# A minibinder against a bacterial DUF3811 domain-containing protein

The binder covers a surface formed by two helices and adjoining loops of a bacterial DUF3811 domain-containing protein. A threonine-bearing loop leads into a helix that presents asparagines and arginines, and beside it lies a patch of leucine, isoleucine and lysine.

Target sequence, possibly one domain of the protein: MKDLTEAEKAEITQLLQKAQANADHTLTNGERNKIREEGRLKIAADRAKAAKAASALAREKAKERAKNQASPDTFSWSDSVSNKFRSKR

Starting 90-residue minibinder: SSGRLERLTRRIIRLAERVAASLSLRDMRRLERLVDQFIRAAKKAVDPKRHVDRVRKALNKLQDAVEFKDDRIAARVNRLLNKLDAAFPA

This is the structural model for those sequences.
């Protein structure tokens, strides 16, 4: 797994604390390690979900920009420049 | 004796903190040897539970501190905790 953020590390630590608080016994090292692995898998899934959502949003913004640029232009720069020069005559 | 067990416990706590700070494999090997000595002494003790709990707490704290910093130290701490749990089931 790529480097965890401090918030993600804290999430794993909190998962361990919560699991110990909810257990009727002192968790074994095996149980603790299983909780760590499950936390890492959840973090990986959350990162993938966020990346998919960000990609979808970027596609929607690009689609909206393309639509807006395709709008008809009722004023032409070259027409404006031409009229200005002609009026000097 | 209980005096020896207390001294070993205090040494383990201090050394675990040192390993967390230094990430030194030499310090980690010293910790492993010290925990082995602790286990042998605690097996002979009348009531080792308080000392074992203190050592487990220190090693859990060390595990949490090194989990994201050094894979070799983390692997060794994991094995050490498994050894302690096998010797003194929770």
């Amino acid at each position: 797994m790529k480097d965890l953020t401090e918030a993600e590390k804290a999430e794993i630590t909190q998962l361990l604390q919560k699991a110990q608080a909810n257990a009727d016994h002192t968790l074994t090292n095996g149980e603790r390690n299983k909780i760590r692995e499950e936390g890492r898998l959840k973090i990986a899934a959350d990162r993938a979900k966020a990346a998919k959502a960000a990609s979808a949003l970027a596609r929607e913004k690009a689609k909206e920009r393309a639509k807006n640029q395709a709008s008809p232009d009722t004023f032409s720069w070259s027409d404006s420049v031409s009229n200005k020069f002609r009026s000097k005559r | 004796s209980s005096g020896r067990l207390e001294r070993l416990t205090r040494r383990i706590i201090r050394l675990a903190e040192r390993v967390a700070a230094s990430l030194s494999l030499r310090d980690m090997r010293r910790l492993e040897r010290l925990v082995d000595q602790f286990i042998r002494a605690a097996k002979k003790a009348v009531d080792p539970k308080r000392h074992v709990d203190r050592v487990r707490k220190a090693l859990n704290k060390l595990q949490d501190a090194v989990e994201f910093k050094d894979d070799r130290i983390a692997a060794r701490v994991n094995r050490l905790l498994n050894k302690l749990d096998a010797a003194f089931p929770a």

The binder meets this surface with helices 3 and 4 and the loop between them. Below, residues numbered 40 or lower belong to the target, and those numbered 53 or higher to the binder. All structures and mutational effects come from computation, with no experimental measurement.

## Round 1: E67D/D85L

E67D/D85L is computed to be strongly unfavorable relative to the start. Originally, binder Glu67 lies against target Arg36 and pairs with Arg40, while Asp85 hydrogen-bonds to the Asn29 backbone. The variant cannot be placed reliably on the target. Aspartate has less reach than glutamate and leucine's side chain cannot hydrogen-bond, so either mutation could contribute. Neither is kept.

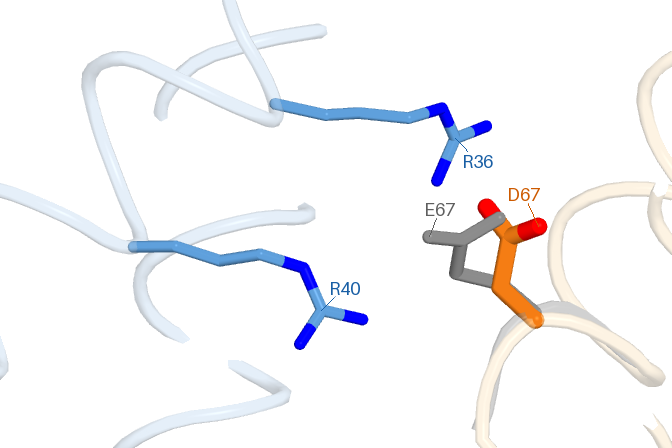
E67D is overlaid on the earlier pose near Arg36 and Arg40, with the old side chain gray, the new one orange and target residues blue. Only one of the repeated predictions is pictured each time, with dashes for its possible hydrogen bonds; a bond that most other predictions lack is treated as absent in the text.

## Round 2: F68L

F68L brings a predicted gain and becomes the running best. In the binder's loop, phenylalanine touches target Leu4, Lys9 and Ile12, whereas leucine reaches only Lys9. Elsewhere, Arg56 gains contact with Thr28, Asn60 with the Leu27 backbone and Asp85 with Asn29, while some contacts to Arg36 and Arg40 disappear. The benefit may come from this redistribution more than from leucine itself.

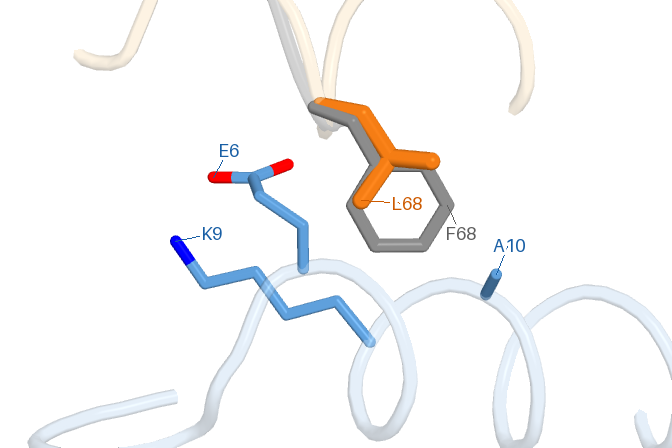
F68L is shown near target Glu6, Lys9 and Ala10, with the old binder overlaid on the new pose.

## Round 3: R56E/E67Q

With R56E/E67Q, predicted affinity falls sharply. In the running best, helix 3 rests Arg56 against target Thr26 and Thr28, and Glu67 forms a salt bridge with Arg36. The mutations reverse one charge and remove the other, and no dependable binding mode emerges. Their effects cannot be separated here, and both are dropped.

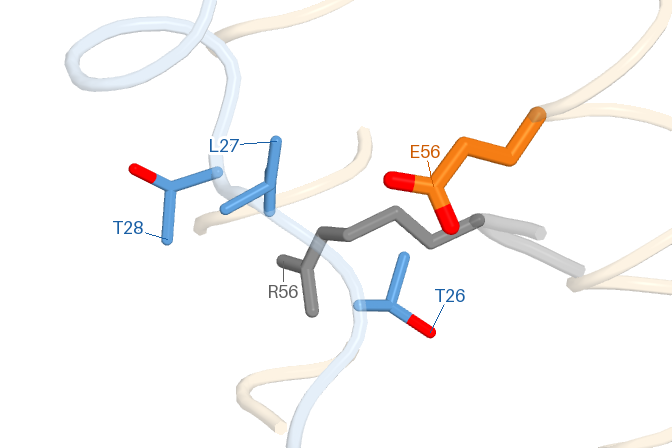
R56E is shown beside target Thr26, Leu27 and Thr28.

## Round 4: Q63M/L81G

Q63M/L81G comes out ahead in the prediction, and both mutations carry forward. On helix 3, Met63 gives up glutamine's hydrogen bonds to target Arg32 and Arg36 and only grazes Arg36. On helix 4, Gly81 loses most of leucine's contact with Asn29.

The new contacts lie elsewhere: Asn78 adds a backbone hydrogen bond to Asn29, Leu68 meets Met1, and Asp71 pairs with Lys2. Removing bulk may let helix 4 settle against the target, but neither mutation can be credited alone.

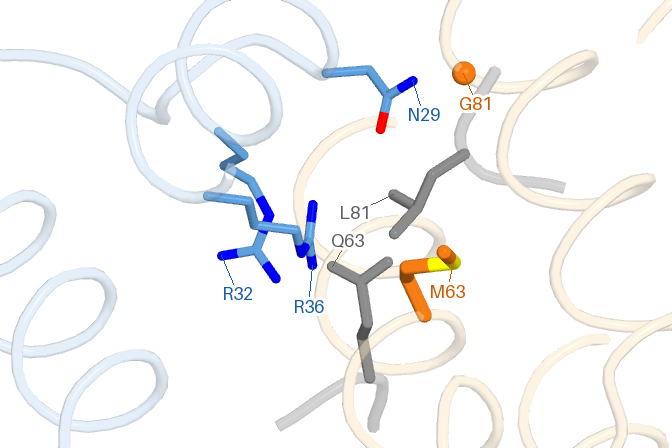
Q63M/L81G is shown with target Asn29, Arg32 and Arg36.

## Round 5: N78Y

N78Y is predicted to be deleterious and is discarded. Asn78, on helix 4, hydrogen-bonds to target Asn29 and Asn33. Tyrosine keeps the backbone bond and leans on Asn29 but loses the side-chain bonds, and the binder's contacts with Met1 and Lys2 also go. A small amide appears to suit these polar partners better than a ring.

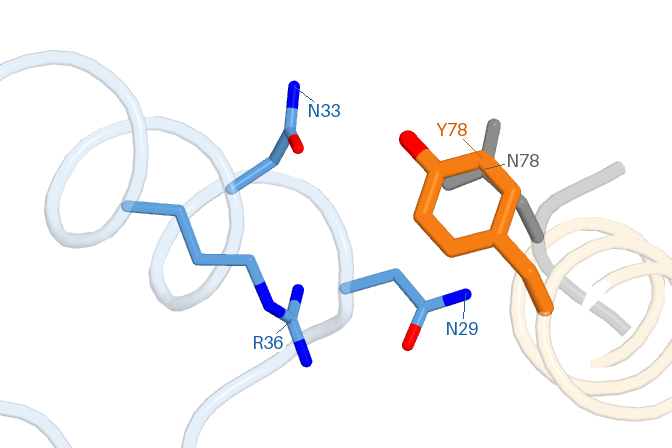
N78Y is shown near target Asn29, Asn33 and Arg36.

## Round 6: E67D

Alone, E67D is predicted to be neutral, so Glu67 stays. The shorter acid still forms the salt bridge with target Arg36, suggesting that either length serves. The Met1 and Lys2 contacts vanish without evident cost. This points toward D85L as the problem in round 1, although the background differs.

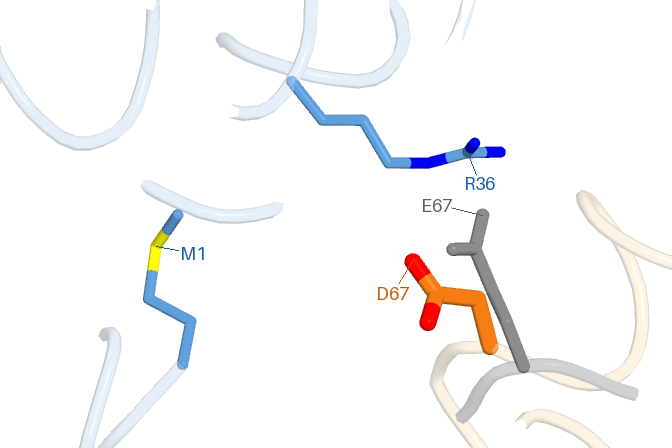
E67D is shown with target Met1 and Arg36.

## Round 7: D64Y/D85Q

A large predicted loss follows D64Y/D85Q, leaving the running best unchanged. Binder Asp64 normally bridges target Arg32 and Arg36, while Asp85 hydrogen-bonds to the backbone of Asn29 and Gly30. The variant has no trustworthy placement, so its contacts are unknown. Removing either carboxylate could plausibly undermine the interface.

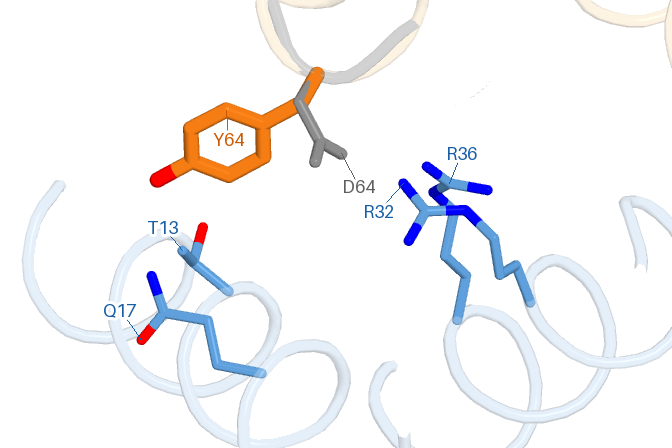
D64Y is overlaid on the earlier pose near target Thr13, Gln17, Arg32 and Arg36.

## Round 8: D85N

D85N is computed to be strongly unfavorable and is rejected. Asparagine still touches target Thr28 but loses the packing against Asn29 and the bonds to the Asn29 and Gly30 backbone. These residues begin a helix, where exposed backbone NH groups generally favor a negative partner. Because asparagine nearly matches aspartate in size, the charged carboxylate is probably what matters.

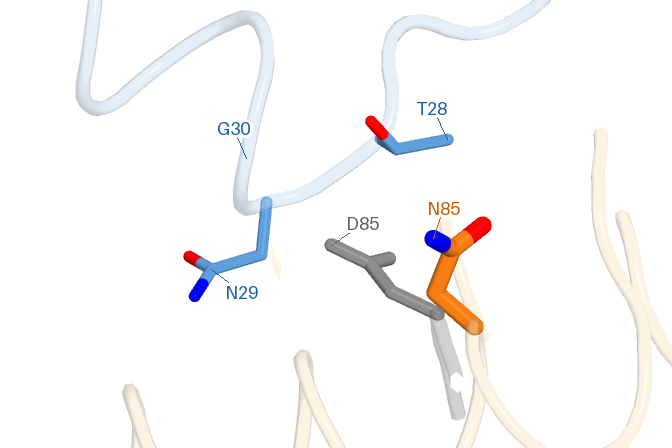
D85N is shown beside target Thr28, Asn29 and Gly30.

## Round 9: L68F

Predicted affinity rises with L68F, giving a new running best. Leucine touches target Met1 and Lys9; the restored phenylalanine touches Leu4 and Lys9, and the Asp71 salt bridge to Lys2 is lost.

Round 2 favors the opposite exchange, so phenylalanine is not inherently superior. The preference apparently depends on Q63M/L81G, which may alter how the loop meets this patch.

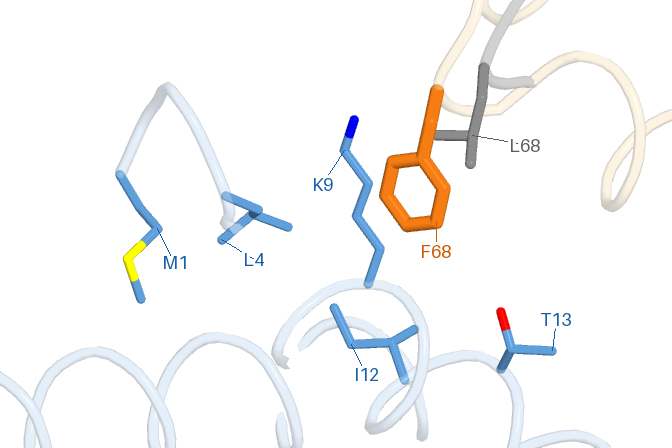
L68F is shown among target Met1, Leu4, Lys9, Ile12 and Thr13.

## Round 10: N82D

N82D leaves predicted affinity about level and is not adopted. Both asparagine and aspartate hydrogen-bond from helix 4 to target Asn29. Unlike position 85, this site seems content with a hydrogen-bonding group of either charge state.

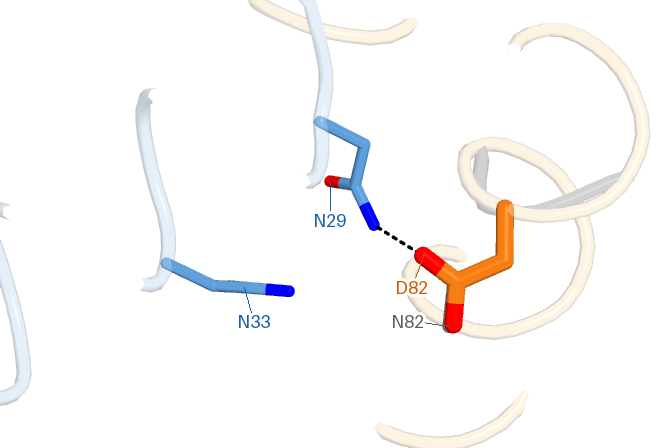
N82D is shown with target Asn29 and Asn33.

## Round 11: R56L

R56L is computed to be neutral, and Arg56 remains. Leucine lies against target Thr26 and Thr28 just as arginine does. The contact therefore seems to rely on the side chain's hydrocarbon portion, with no need for a positive charge.

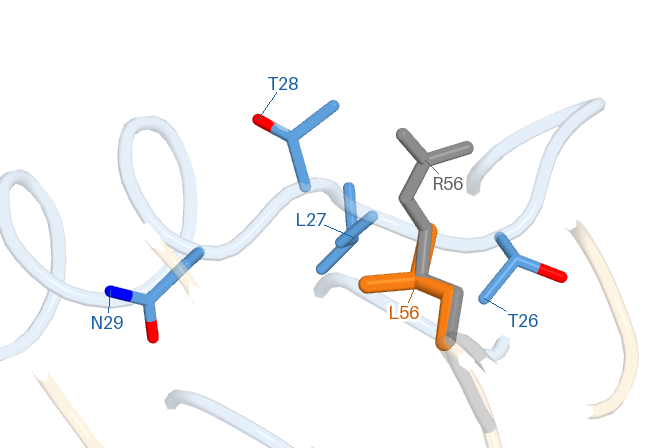
R56L is shown near target Thr26, Leu27, Thr28 and Asn29.

## Round 12: K57F

The prediction shows no clear change for K57F, which is not retained. Lysine and phenylalanine both reach from helix 3 to target Thr26. That such different side chains perform alike suggests an undemanding contact.

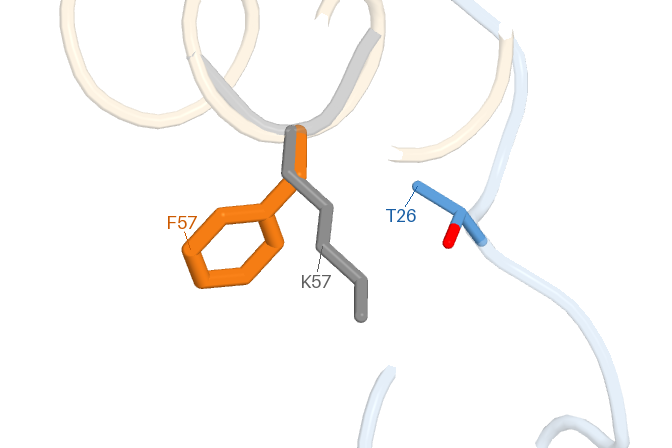
K57F is shown beside target Thr26.

## Round 13: K57R/D85H

K57R/D85H comes out behind in the prediction and is set aside. Arg57 preserves lysine's contact with target Thr26. His85 touches only Thr28, giving up aspartate's bonds to the Asn29 and Gly30 backbone. Given round 8, D85H is the likelier cause, though it is not tested alone.

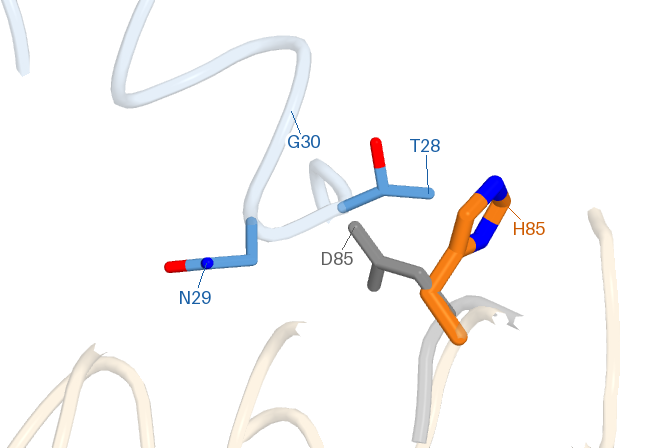
D85H is shown with target Thr28, Asn29 and Gly30.

## Round 14: F68K/G81L

Predicted affinity falls steeply with F68K/G81L, so Phe68 and Gly81 stay. Lys68 abandons the ring's contacts with target Leu4 and Lys9 and merely brushes Thr13. Leu81 again presses against Asn29, and Lys57 loses Thr26. Repulsion from target Lys9 and renewed bulk on helix 4 are both plausible contributors.

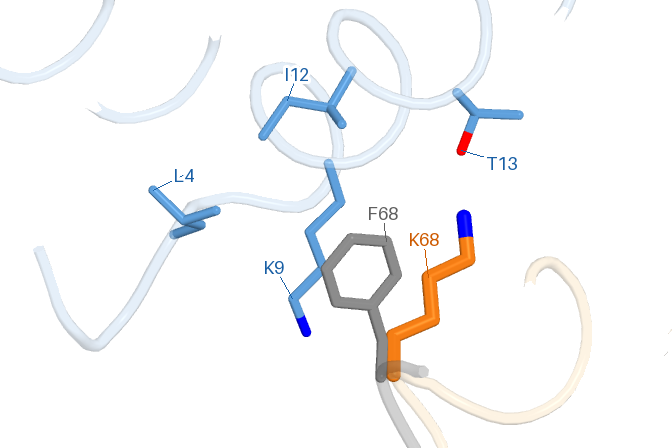
F68K is shown near target Leu4, Lys9, Ile12 and Thr13.

## Round 15: R56M

R56M is predicted to be neutral and does not carry forward. Methionine maintains arginine's packing with target Thr26 and Thr28, although Asp64 loses its salt bridge to Arg36. As with leucine, an uncharged side chain appears sufficient.

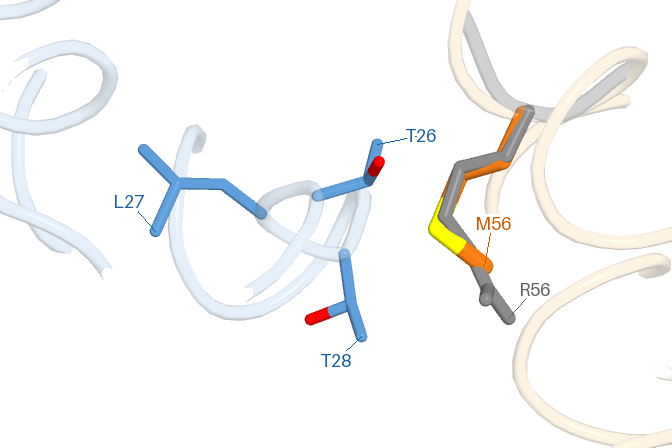
R56M is shown beside target Thr26, Leu27 and Thr28.

## Round 16: R56E/M63F

R56E/M63F produces a predicted loss, and the running best stands. Glu56 still contacts target Thr26 and Thr28, and Phe63 lies more fully against Arg36 than methionine does, but Asn60 loses its backbone hydrogen bond to Arg32. Either the new charge or the ring might disturb helix 3; the contacts do not say which.

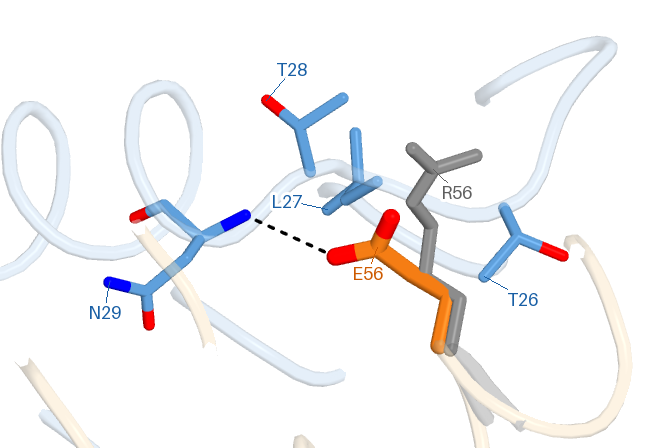
R56E is shown near target Thr26, Leu27, Thr28 and Asn29.

## Round 17: D53S

D53S comes out about even in the prediction and is not kept. Serine preserves aspartate's hydrogen bond from helix 3 to target Thr26, so the charge seems dispensable. Nearby, Arg56 gains contact with Leu27 while Lys57 loses Thr26.

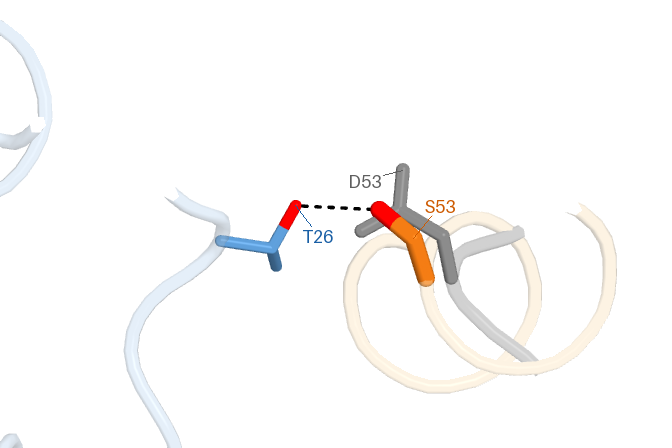
D53S is shown beside target Thr26.

## What the predictions favor

The overall best is the round 9 design, which differs from the start by Q63M/L81G and comes out far ahead of it in the prediction.

Final sequence: SSGRLERLTRRIIRLAERVAASLSLRDMRRLERLVDQFIRAAKKAVDPKRHVDRVRKALNKLMDAVEFKDDRIAARVNRLGNKLDAAFPA

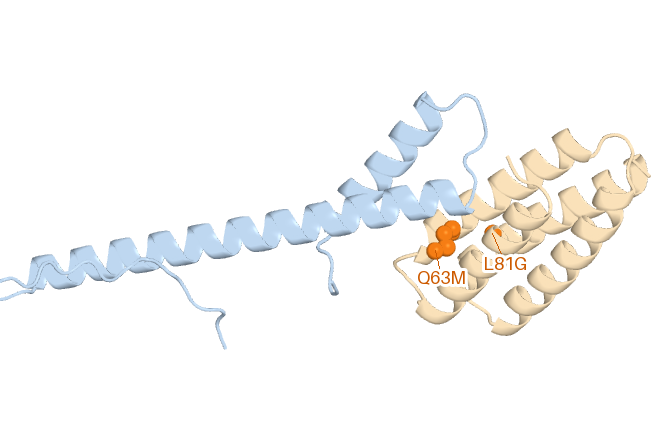
The final complex shows the target in pale blue and the binder in pale orange, with side chains that differ from the start as orange spheres.

On helix 4, the predictions favor small polar side chains: Asp85 against the target's Asn29 and Gly30 backbone, Asn78 bonding to Asn29 and Asn33, and asparagine or aspartate at 82. On helix 3, acids meet the target's arginines, with Asp64 bridging Arg32 and Arg36 and either acid at 67 pairing with Arg36. Met63 and Gly81 are favored together, and in their presence phenylalanine is preferred at 68, against Leu4 and Lys9.

Positions facing the target's threonine loop are more permissive: 53 accepts aspartate or serine, 56 arginine, leucine or methionine, and 57 lysine or phenylalanine. The predictions argue most directly against replacing Asp85 or placing tyrosine at 78. Glutamate at 56, lysine at 68 and loss of the acid at 64 or 67 also warrant caution, though each occurs only within an unfavorable pair.